User: The target is a putative PIN family toxin component of a toxin-antitoxin system from an Acidobacteriota bacterium, possibly one domain of it: MRRVTFDTNVFISALNFGGNPKRLLDMAVAREVEVAISDPIIAEIERVLRVKFKWQADEVADTLKLISSFTQRVEPKQTLDVVKSDPDDNRIVECAVESGSEAIVTHDKDLLRMKEYQGIRVVKVLDFLREGPERGR

The starting design is a 64-residue minibinder: DESEKEEALRTLIEQLEPILDQSGSGNIDVEEVIPIYQKIQEVADEDSEFVEDLTSDVMSFLLR

Predicted complex (target, then binder):
């Protein structure tokens, strides 16, 4: 099974807008892909849903519980500074490194500009979905 | 028809732009963005590169 890390914005777009991010989240729920997550990512999901999207506290708590049920939590041991333009994006890269993720899936153009880091590819949601079974040996 | 899809998408984007222009003040009304974005997704093909790029722009505005 393939292991990946989702940027916070993939969770947010899936939960609020649907579309291809939702299809990808559904694959994770179905265990067709294994998703690594870390406490900084969980904290940012909570904050964004509550603050930006005005979700009620119980909705946020239920959603975080659901996310925890199908993701693999890791505790990154390294502090990285590979994304200079947005230090918070480094939290995503740290999670991917610690988990041994093959890819980071993101909407963030600064992360996408990297294309890869230490063999970890940085891809858009649509590009990841197009890889399909042929890449998932 | 692809030209009809392009025109519909352009119209929807024109509705979305003024809402997103408020992002610098932190006054984006997410309730206005969601239905317009969902209509864009209904019009566009599942494999639309345009929708993919629009998602990046919308997330950048909402999450900054």
């Amino acid at each position: 099974m393939r292991r990946v890390t989702f940027d916070t914005n993939v969770f947010i777009s899936a939960l609020n807008f649907g579309g291809n991010p939702k299809r990808l989240l559904d694959m994770a729920v179905a265990r067709e892909v294994e998703v690594a997550i870390s406490d900084p990512i969980i904290a940012e999901i909570e904050r964004v849903l509550r603050v930006k999207f005005k979700w009620q506290a119980d909705e946020v708590a239920d959603t975080l519980k659901l996310i925890s049920s199908f993701t693999q939590r890791v505790e990154p041991k390294q502090t990285l500074d590979v994304v200079k333009s947005d230090p918070d994006d480094n939290r995503i890269v740290e999670c991917a490194v610690e988990s041994g993720s093959e890819a980071i899936v993101t909407h963030d153009k600064d992360l996408l500009r990297m294309k890869e880091y230490q063999g970890i590819r940085v891809v858009k949601v649509l590009d990841f979905l197009r890889e399909g079974p042929e890449r998932g040996r | 028809d692809e030209s009809e899809k392009e025109e519909a998408l352009r119209t929807l984007i024109e509705q979305l732009e003024p809402i997103l222009d408020q992002s610098g003040s932190g006054n984006i009304d997410v309730e206005e963005v969601i239905p317009i974005y969902q209509k864009i997704q209904e019009v566009a093909d599942e494999d639309s590169e345009f929708v993919e790029d629009l998602t990046s722009d919308v997330m950048s505005f909402l999450l900054r």

Where do they meet?

Model: Binder helices 2 and 3 cover a largely hydrophobic patch around target I12, F17, V48 and F53. Helix 3 also meets a more polar area, with target H107, K109, K124 and R130 near L126. Every structure and outcome here comes from computational prediction rather than laboratory measurement.

User: What does S48->P do in the first trial?

Model: It is predicted to bind better. At the start of binder helix 3, serine only grazes target L126, while proline rests against it. Proline often suits a helix's first turn, and its ring offers nonpolar surface, which may explain the gain. Binder E46 loses a backbone hydrogen bond to target N20, but binder E49 escapes the like charge of target D127. P48 joins the running best.

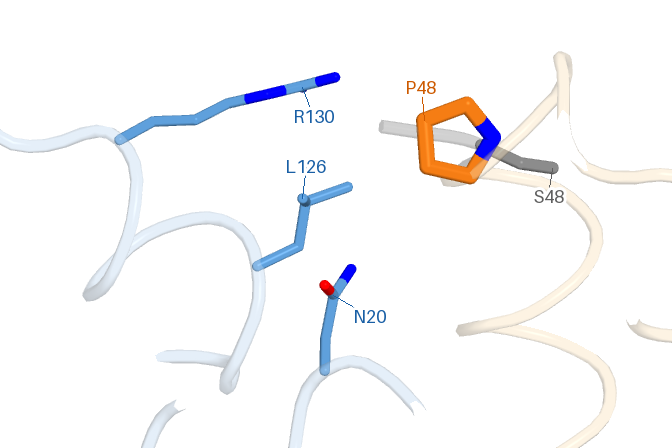
S48->P near target N20, L126 and R130, with the old side chain gray, the new one orange and target residues blue. In every panel, a dashed line is a polar contact in that particular model; only those that persist from model to model count as bonds in the text.

User: What about I13->V, G24->T and Q41->H together?

Model: The predicted effect is negative, so they are dropped. Neither helix 1 position has a steady target contact, before or after. In helix 2, Q41 brushes target F17, G18 and G19, while histidine reaches only G19. Binder V58 also loses target F17. Poorer coverage of that ring may matter, but no single mutation can be blamed.

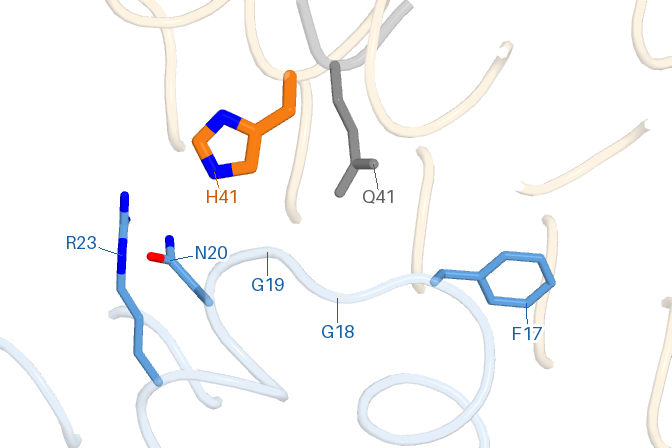
Q41->H beside target F17, G18 and G19.

User: And M59->I?

Model: This variant is predicted to bind far worse. M59, in binder helix 3, nestles among target N9, I12, S13 and F17, and with isoleucine the binder cannot be placed reliably. The pocket may need methionine's long, flexible chain. M59 stays.

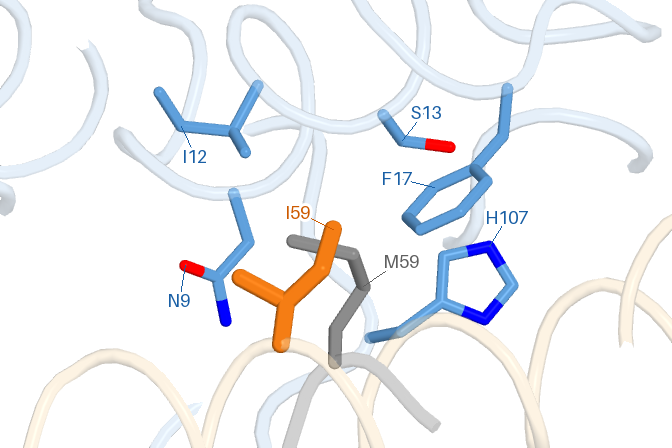
M59->I among target N9, I12, S13 and F17.

User: How do T55->D, D57->Y and M59->V fare?

Model: Together they are computed to be strongly unfavorable and are discarded. Binder T55 had lain against target H107, D57 had formed a salt bridge with target K109, and M59 had occupied its pocket. The variant has no dependable binding arrangement, and the three effects cannot be separated.

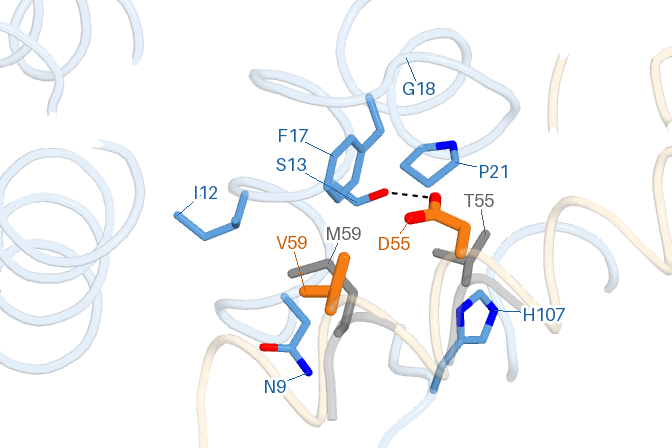
M59->V and T55->D near target I12, F17 and H107.

User: What happens with L62->D?

Model: The predicted effect is large and negative. Binder L62 contacts target F17 and F53, whereas aspartate leaves the complex uncertain. Burying a charge against two aromatic rings is probably costly. The running best is unchanged.

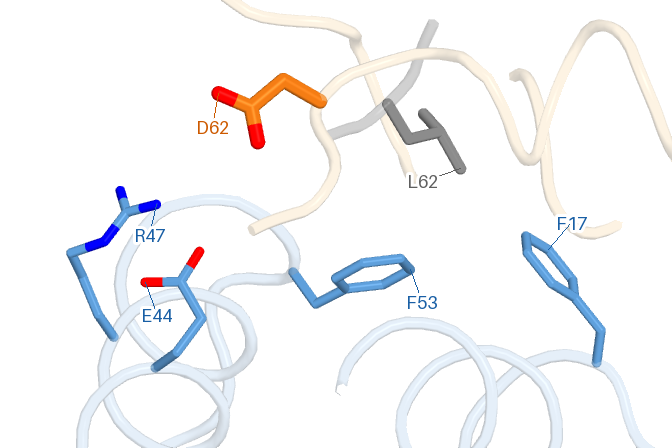
L62->D near target F17 and F53, with the variant laid onto the earlier design's pose.

User: And next door, L63->Q?

Model: It is predicted to bind much worse and is not kept. Binder L63 sits against target N9 and V48, and no trustworthy placement emerges with glutamine. A polar amide plausibly replaces that nonpolar surface poorly.

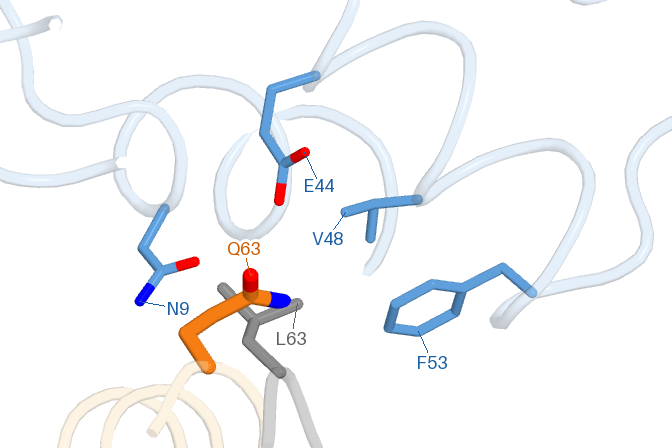
L63->Q near target N9, E44 and V48.

User: What does Y37->V do?

Model: This mutation is computed to be favorable and enters the running best. Both side chains contact target F17 from binder helix 2, so the smaller one may let the interface settle differently. Binder T55 shifts from target H107 to F17, and binder E52 gains packing and a hydrogen bond with H107. The gain comes despite losing binder S56's hydrogen bond to the H107 backbone and binder D57's salt bridge to target K109.

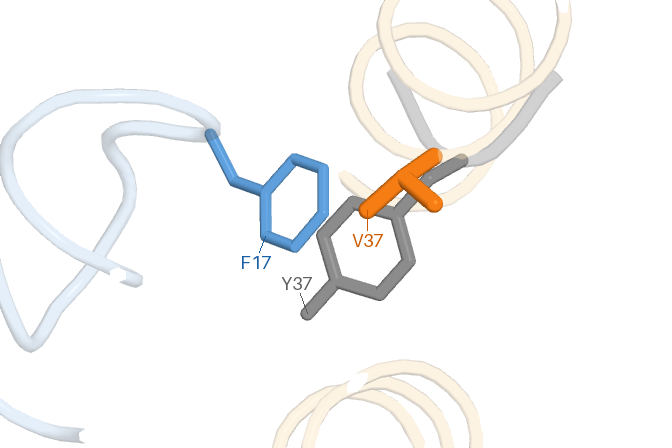
Y37->V beside target F17.

User: How about S25->A?

Model: Predicted binding is about the same. Neither residue at this helix 1 position steadily contacts the target, and S25 stays.

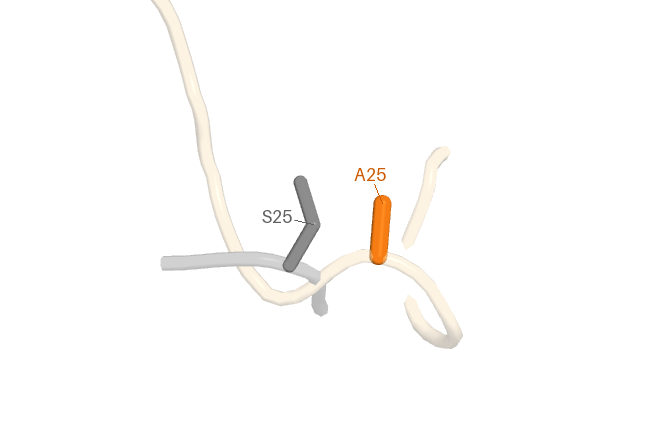
S25->A, with no target residue close enough to draw.

User: What comes of L62->V?

Model: The predicted effect is positive, and V62 is carried forward. Leucine touches target F17 and F53, while valine keeps only F53, so the contacts alone do not explain the gain. Taken with the aspartate trial, it suggests that being nonpolar matters more here than being large.

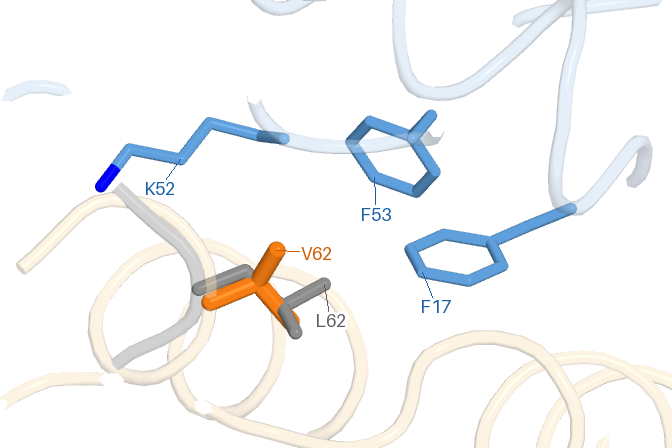
L62->V near target F17, K52 and F53.

User: What does M59->I do on this running best?

Model: It is predicted to bind worse, so methionine remains. Isoleucine keeps target N9, I12, S13 and F17 but loses F53, consistent with its shorter reach. Binder E52 also shifts, giving up target K124 for contacts with N20 and V125.

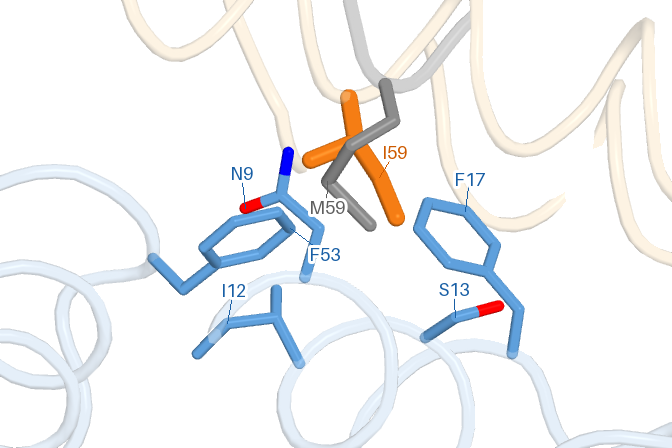
M59->I among target N9, I12, S13, F17 and F53.

User: And V51->Q, T55->F and L63->Q in one trial?

Model: The combination is computed to be highly unfavorable and is dropped. Beforehand, binder V51 has no steady partner, T55 meets target F17, and L63 meets target V48 and K52. Afterward, the binder's position is unresolved. L63->Q is a suspect, given its earlier result alone, but the others may contribute.

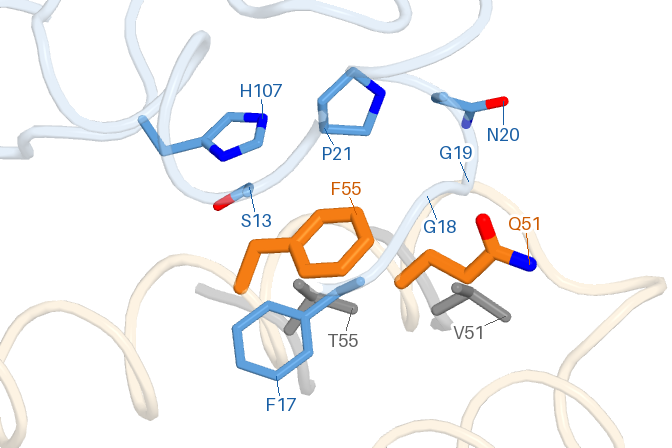
T55->F and V51->Q near target F17, N20 and H107.

User: What about E49->R?

Model: It is predicted to bind far worse. Binder E49 lies against target L126 and forms a salt bridge with R130, while the arginine variant yields no reliable complex. Reversing the charge probably turns attraction into repulsion. E49 is retained.

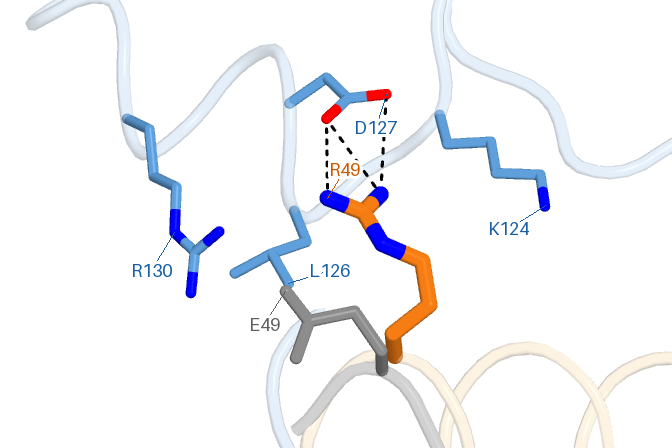
E49->R near target L126, D127 and R130.

User: How does I34->L fare?

Model: The predicted effect is strongly negative, so I34 stays. From binder helix 2, isoleucine spans target N16, F17 and F53, but leucine misses F53. Binder E52 also loses target K124, and binder L63 loses target K52. The two side chains are the same size, so the position of the branch seems to matter.

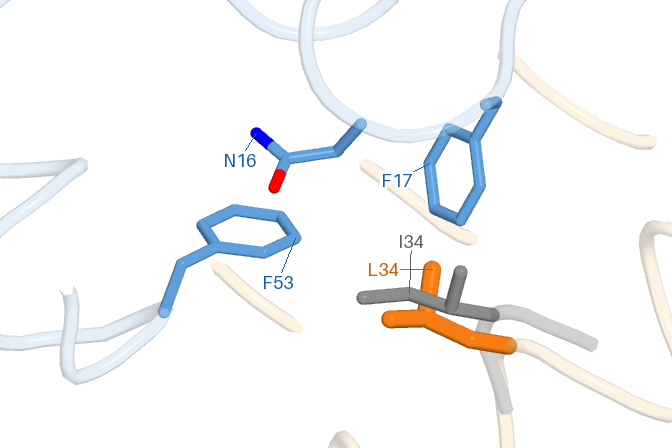
I34->L beside target N16, F17 and F53.

User: And E42->A?

Model: It is computed to be roughly neutral and is not adopted. Neither side chain at this helix 2 position holds a target contact. Binder E52 gains a hydrogen bond to the target V125 backbone, without evident benefit.

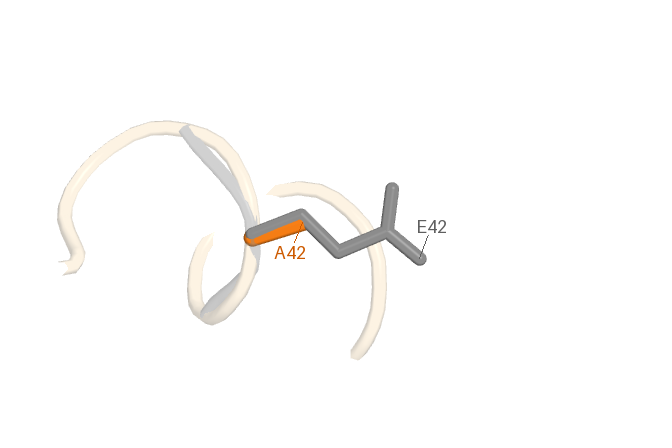
E42->A, with no target residue near enough to show.

User: What happens with E52->I?

Model: The variant is predicted to bind much worse. Binder E52 lies against target H107, K124 and L126, hydrogen bonding to H107 and the L126 backbone. Isoleucine's side chain cannot make those bonds, which may be why no convincing placement remains. The running best keeps E52.

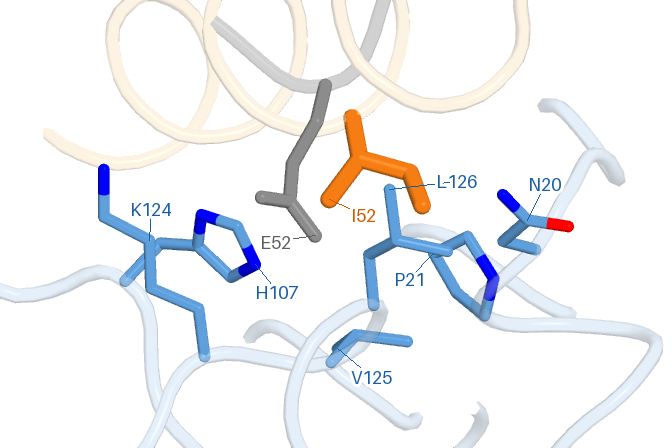
E52->I near target H107, K124, V125 and L126.

User: What about G24->T, V30->F and F61->L together?

Model: This set is predicted to bind better, and all three join the running best. In binder helix 2, V30 touches only target F53, while the larger F30 reaches target K52 too. Binder L61 grazes K52, where F61 had no steady contact, and position 24 still has no partner. Elsewhere, binder E31 gains target K54, binder T55 returns from target F17 to H107, and binder E52 trades H107 for a hydrogen bond to the target V125 backbone. Broader packing by F30 is a plausible cause, but this trial does not isolate it.

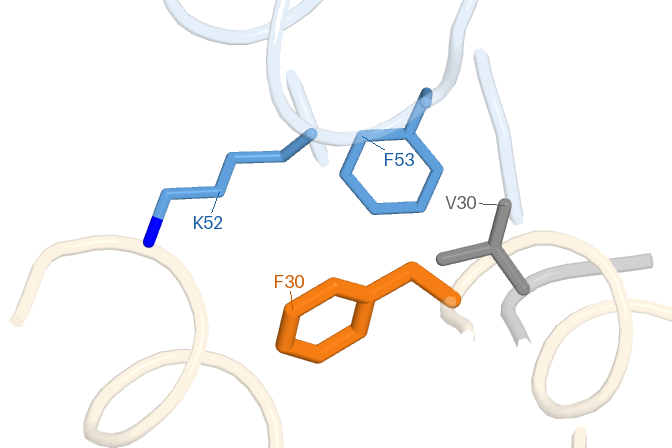
V30->F beside target K52 and F53.

User: How does L63->Q do in this setting?

Model: It is computed to be unfavorable, and L63 stays. Leucine rests on target N9, whereas glutamine only skims N9, E44 and D86. Binder E52, M59 and V62 gain packing contacts, but binder T55 loses target H107, and hydrogen bonds to the target backbone at H107 and V125 disappear. A nonpolar side chain again seems the better fit.

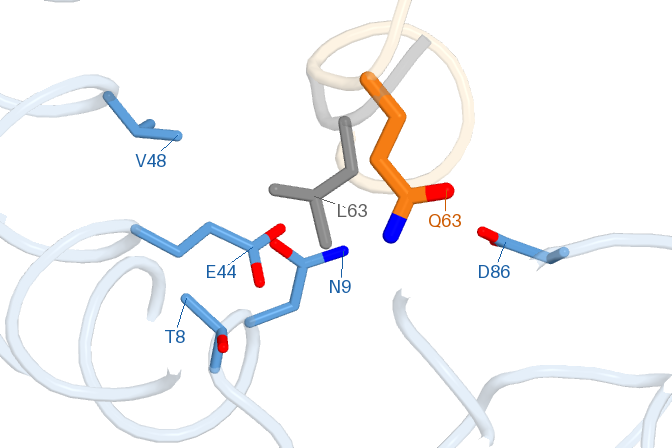
L63->Q near target N9, E44 and D86.

User: And S25->A on this running best?

Model: The predicted effect is negligible, so serine is kept. As before, neither residue makes a lasting target contact.

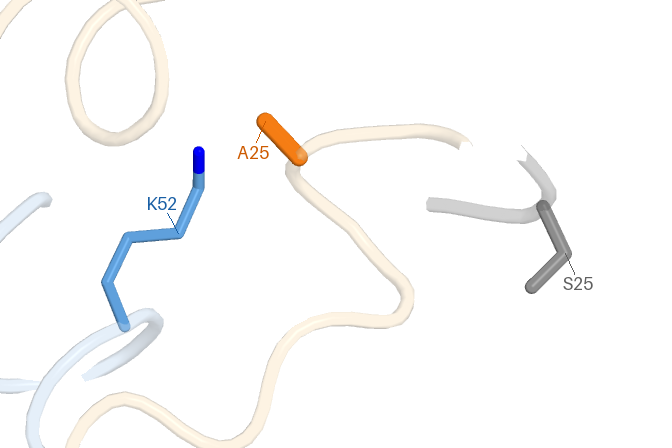
S25->A with target K52, the old binder laid onto the new pose.

User: What does M59->I do here?

Model: It is predicted to bind far worse and is discarded. Binder M59 fits among target N9, I12, S13 and H107, while isoleucine leaves the binding arrangement in doubt. The penalty varies in size across backgrounds, but each suggests that a shorter, branched chain fits this pocket poorly.

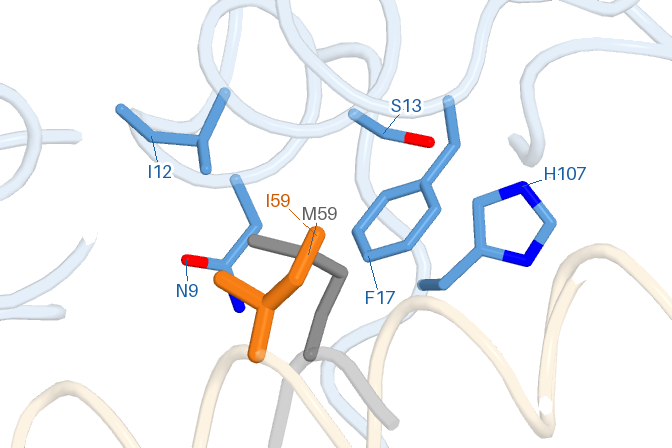
M59->I among target N9, I12, S13 and H107.

User: Which design is best overall?

Model: The design carrying G24->T, V30->F, Y37->V, S48->P, F61->L and L62->V is predicted to bind far better than the start, with a confidently modelled interface. Its sequence is: DESEKEEALRTLIEQLEPILDQSTSGNIDFEEVIPIVQKIQEVADEDPEFVEDLTSDVMSLVLR

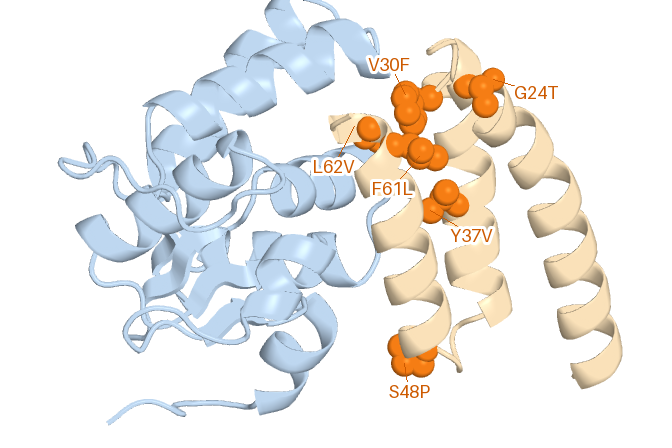
The whole final complex, with the target pale blue, the binder pale orange and side chains that differ from the start as orange spheres.

User: What does this target want from a binder?

Model: The predictions favor closely fitted nonpolar side chains over target F17 and F53, supplied by binder F30, V33, I34, V37, V58 and V62, although F30 is supported only as part of a combination. Shape appears to count more than bulk: valine is preferred to tyrosine at 37 and to leucine at 62, and isoleucine to leucine at 34. Nearby, they favor flexible methionine at binder 59, against target N9, I12 and S13, and leucine at binder 63.

In the polar area, they favor binder P48 against target L126 and binder E52 hydrogen bonding to the target backbone at V125 and L126. Acidic binder E49 pairs with target R130. Binder D53 and D57 likewise pair with target K124 and K109, though neither is tested alone.

The changes to avoid, by these predictions, are aspartate at binder 62, glutamine at 63, arginine at 49, isoleucine at 52 or 59, and leucine at 34. Alanine at the noncontacting binder positions 25 and 42 makes little predicted difference.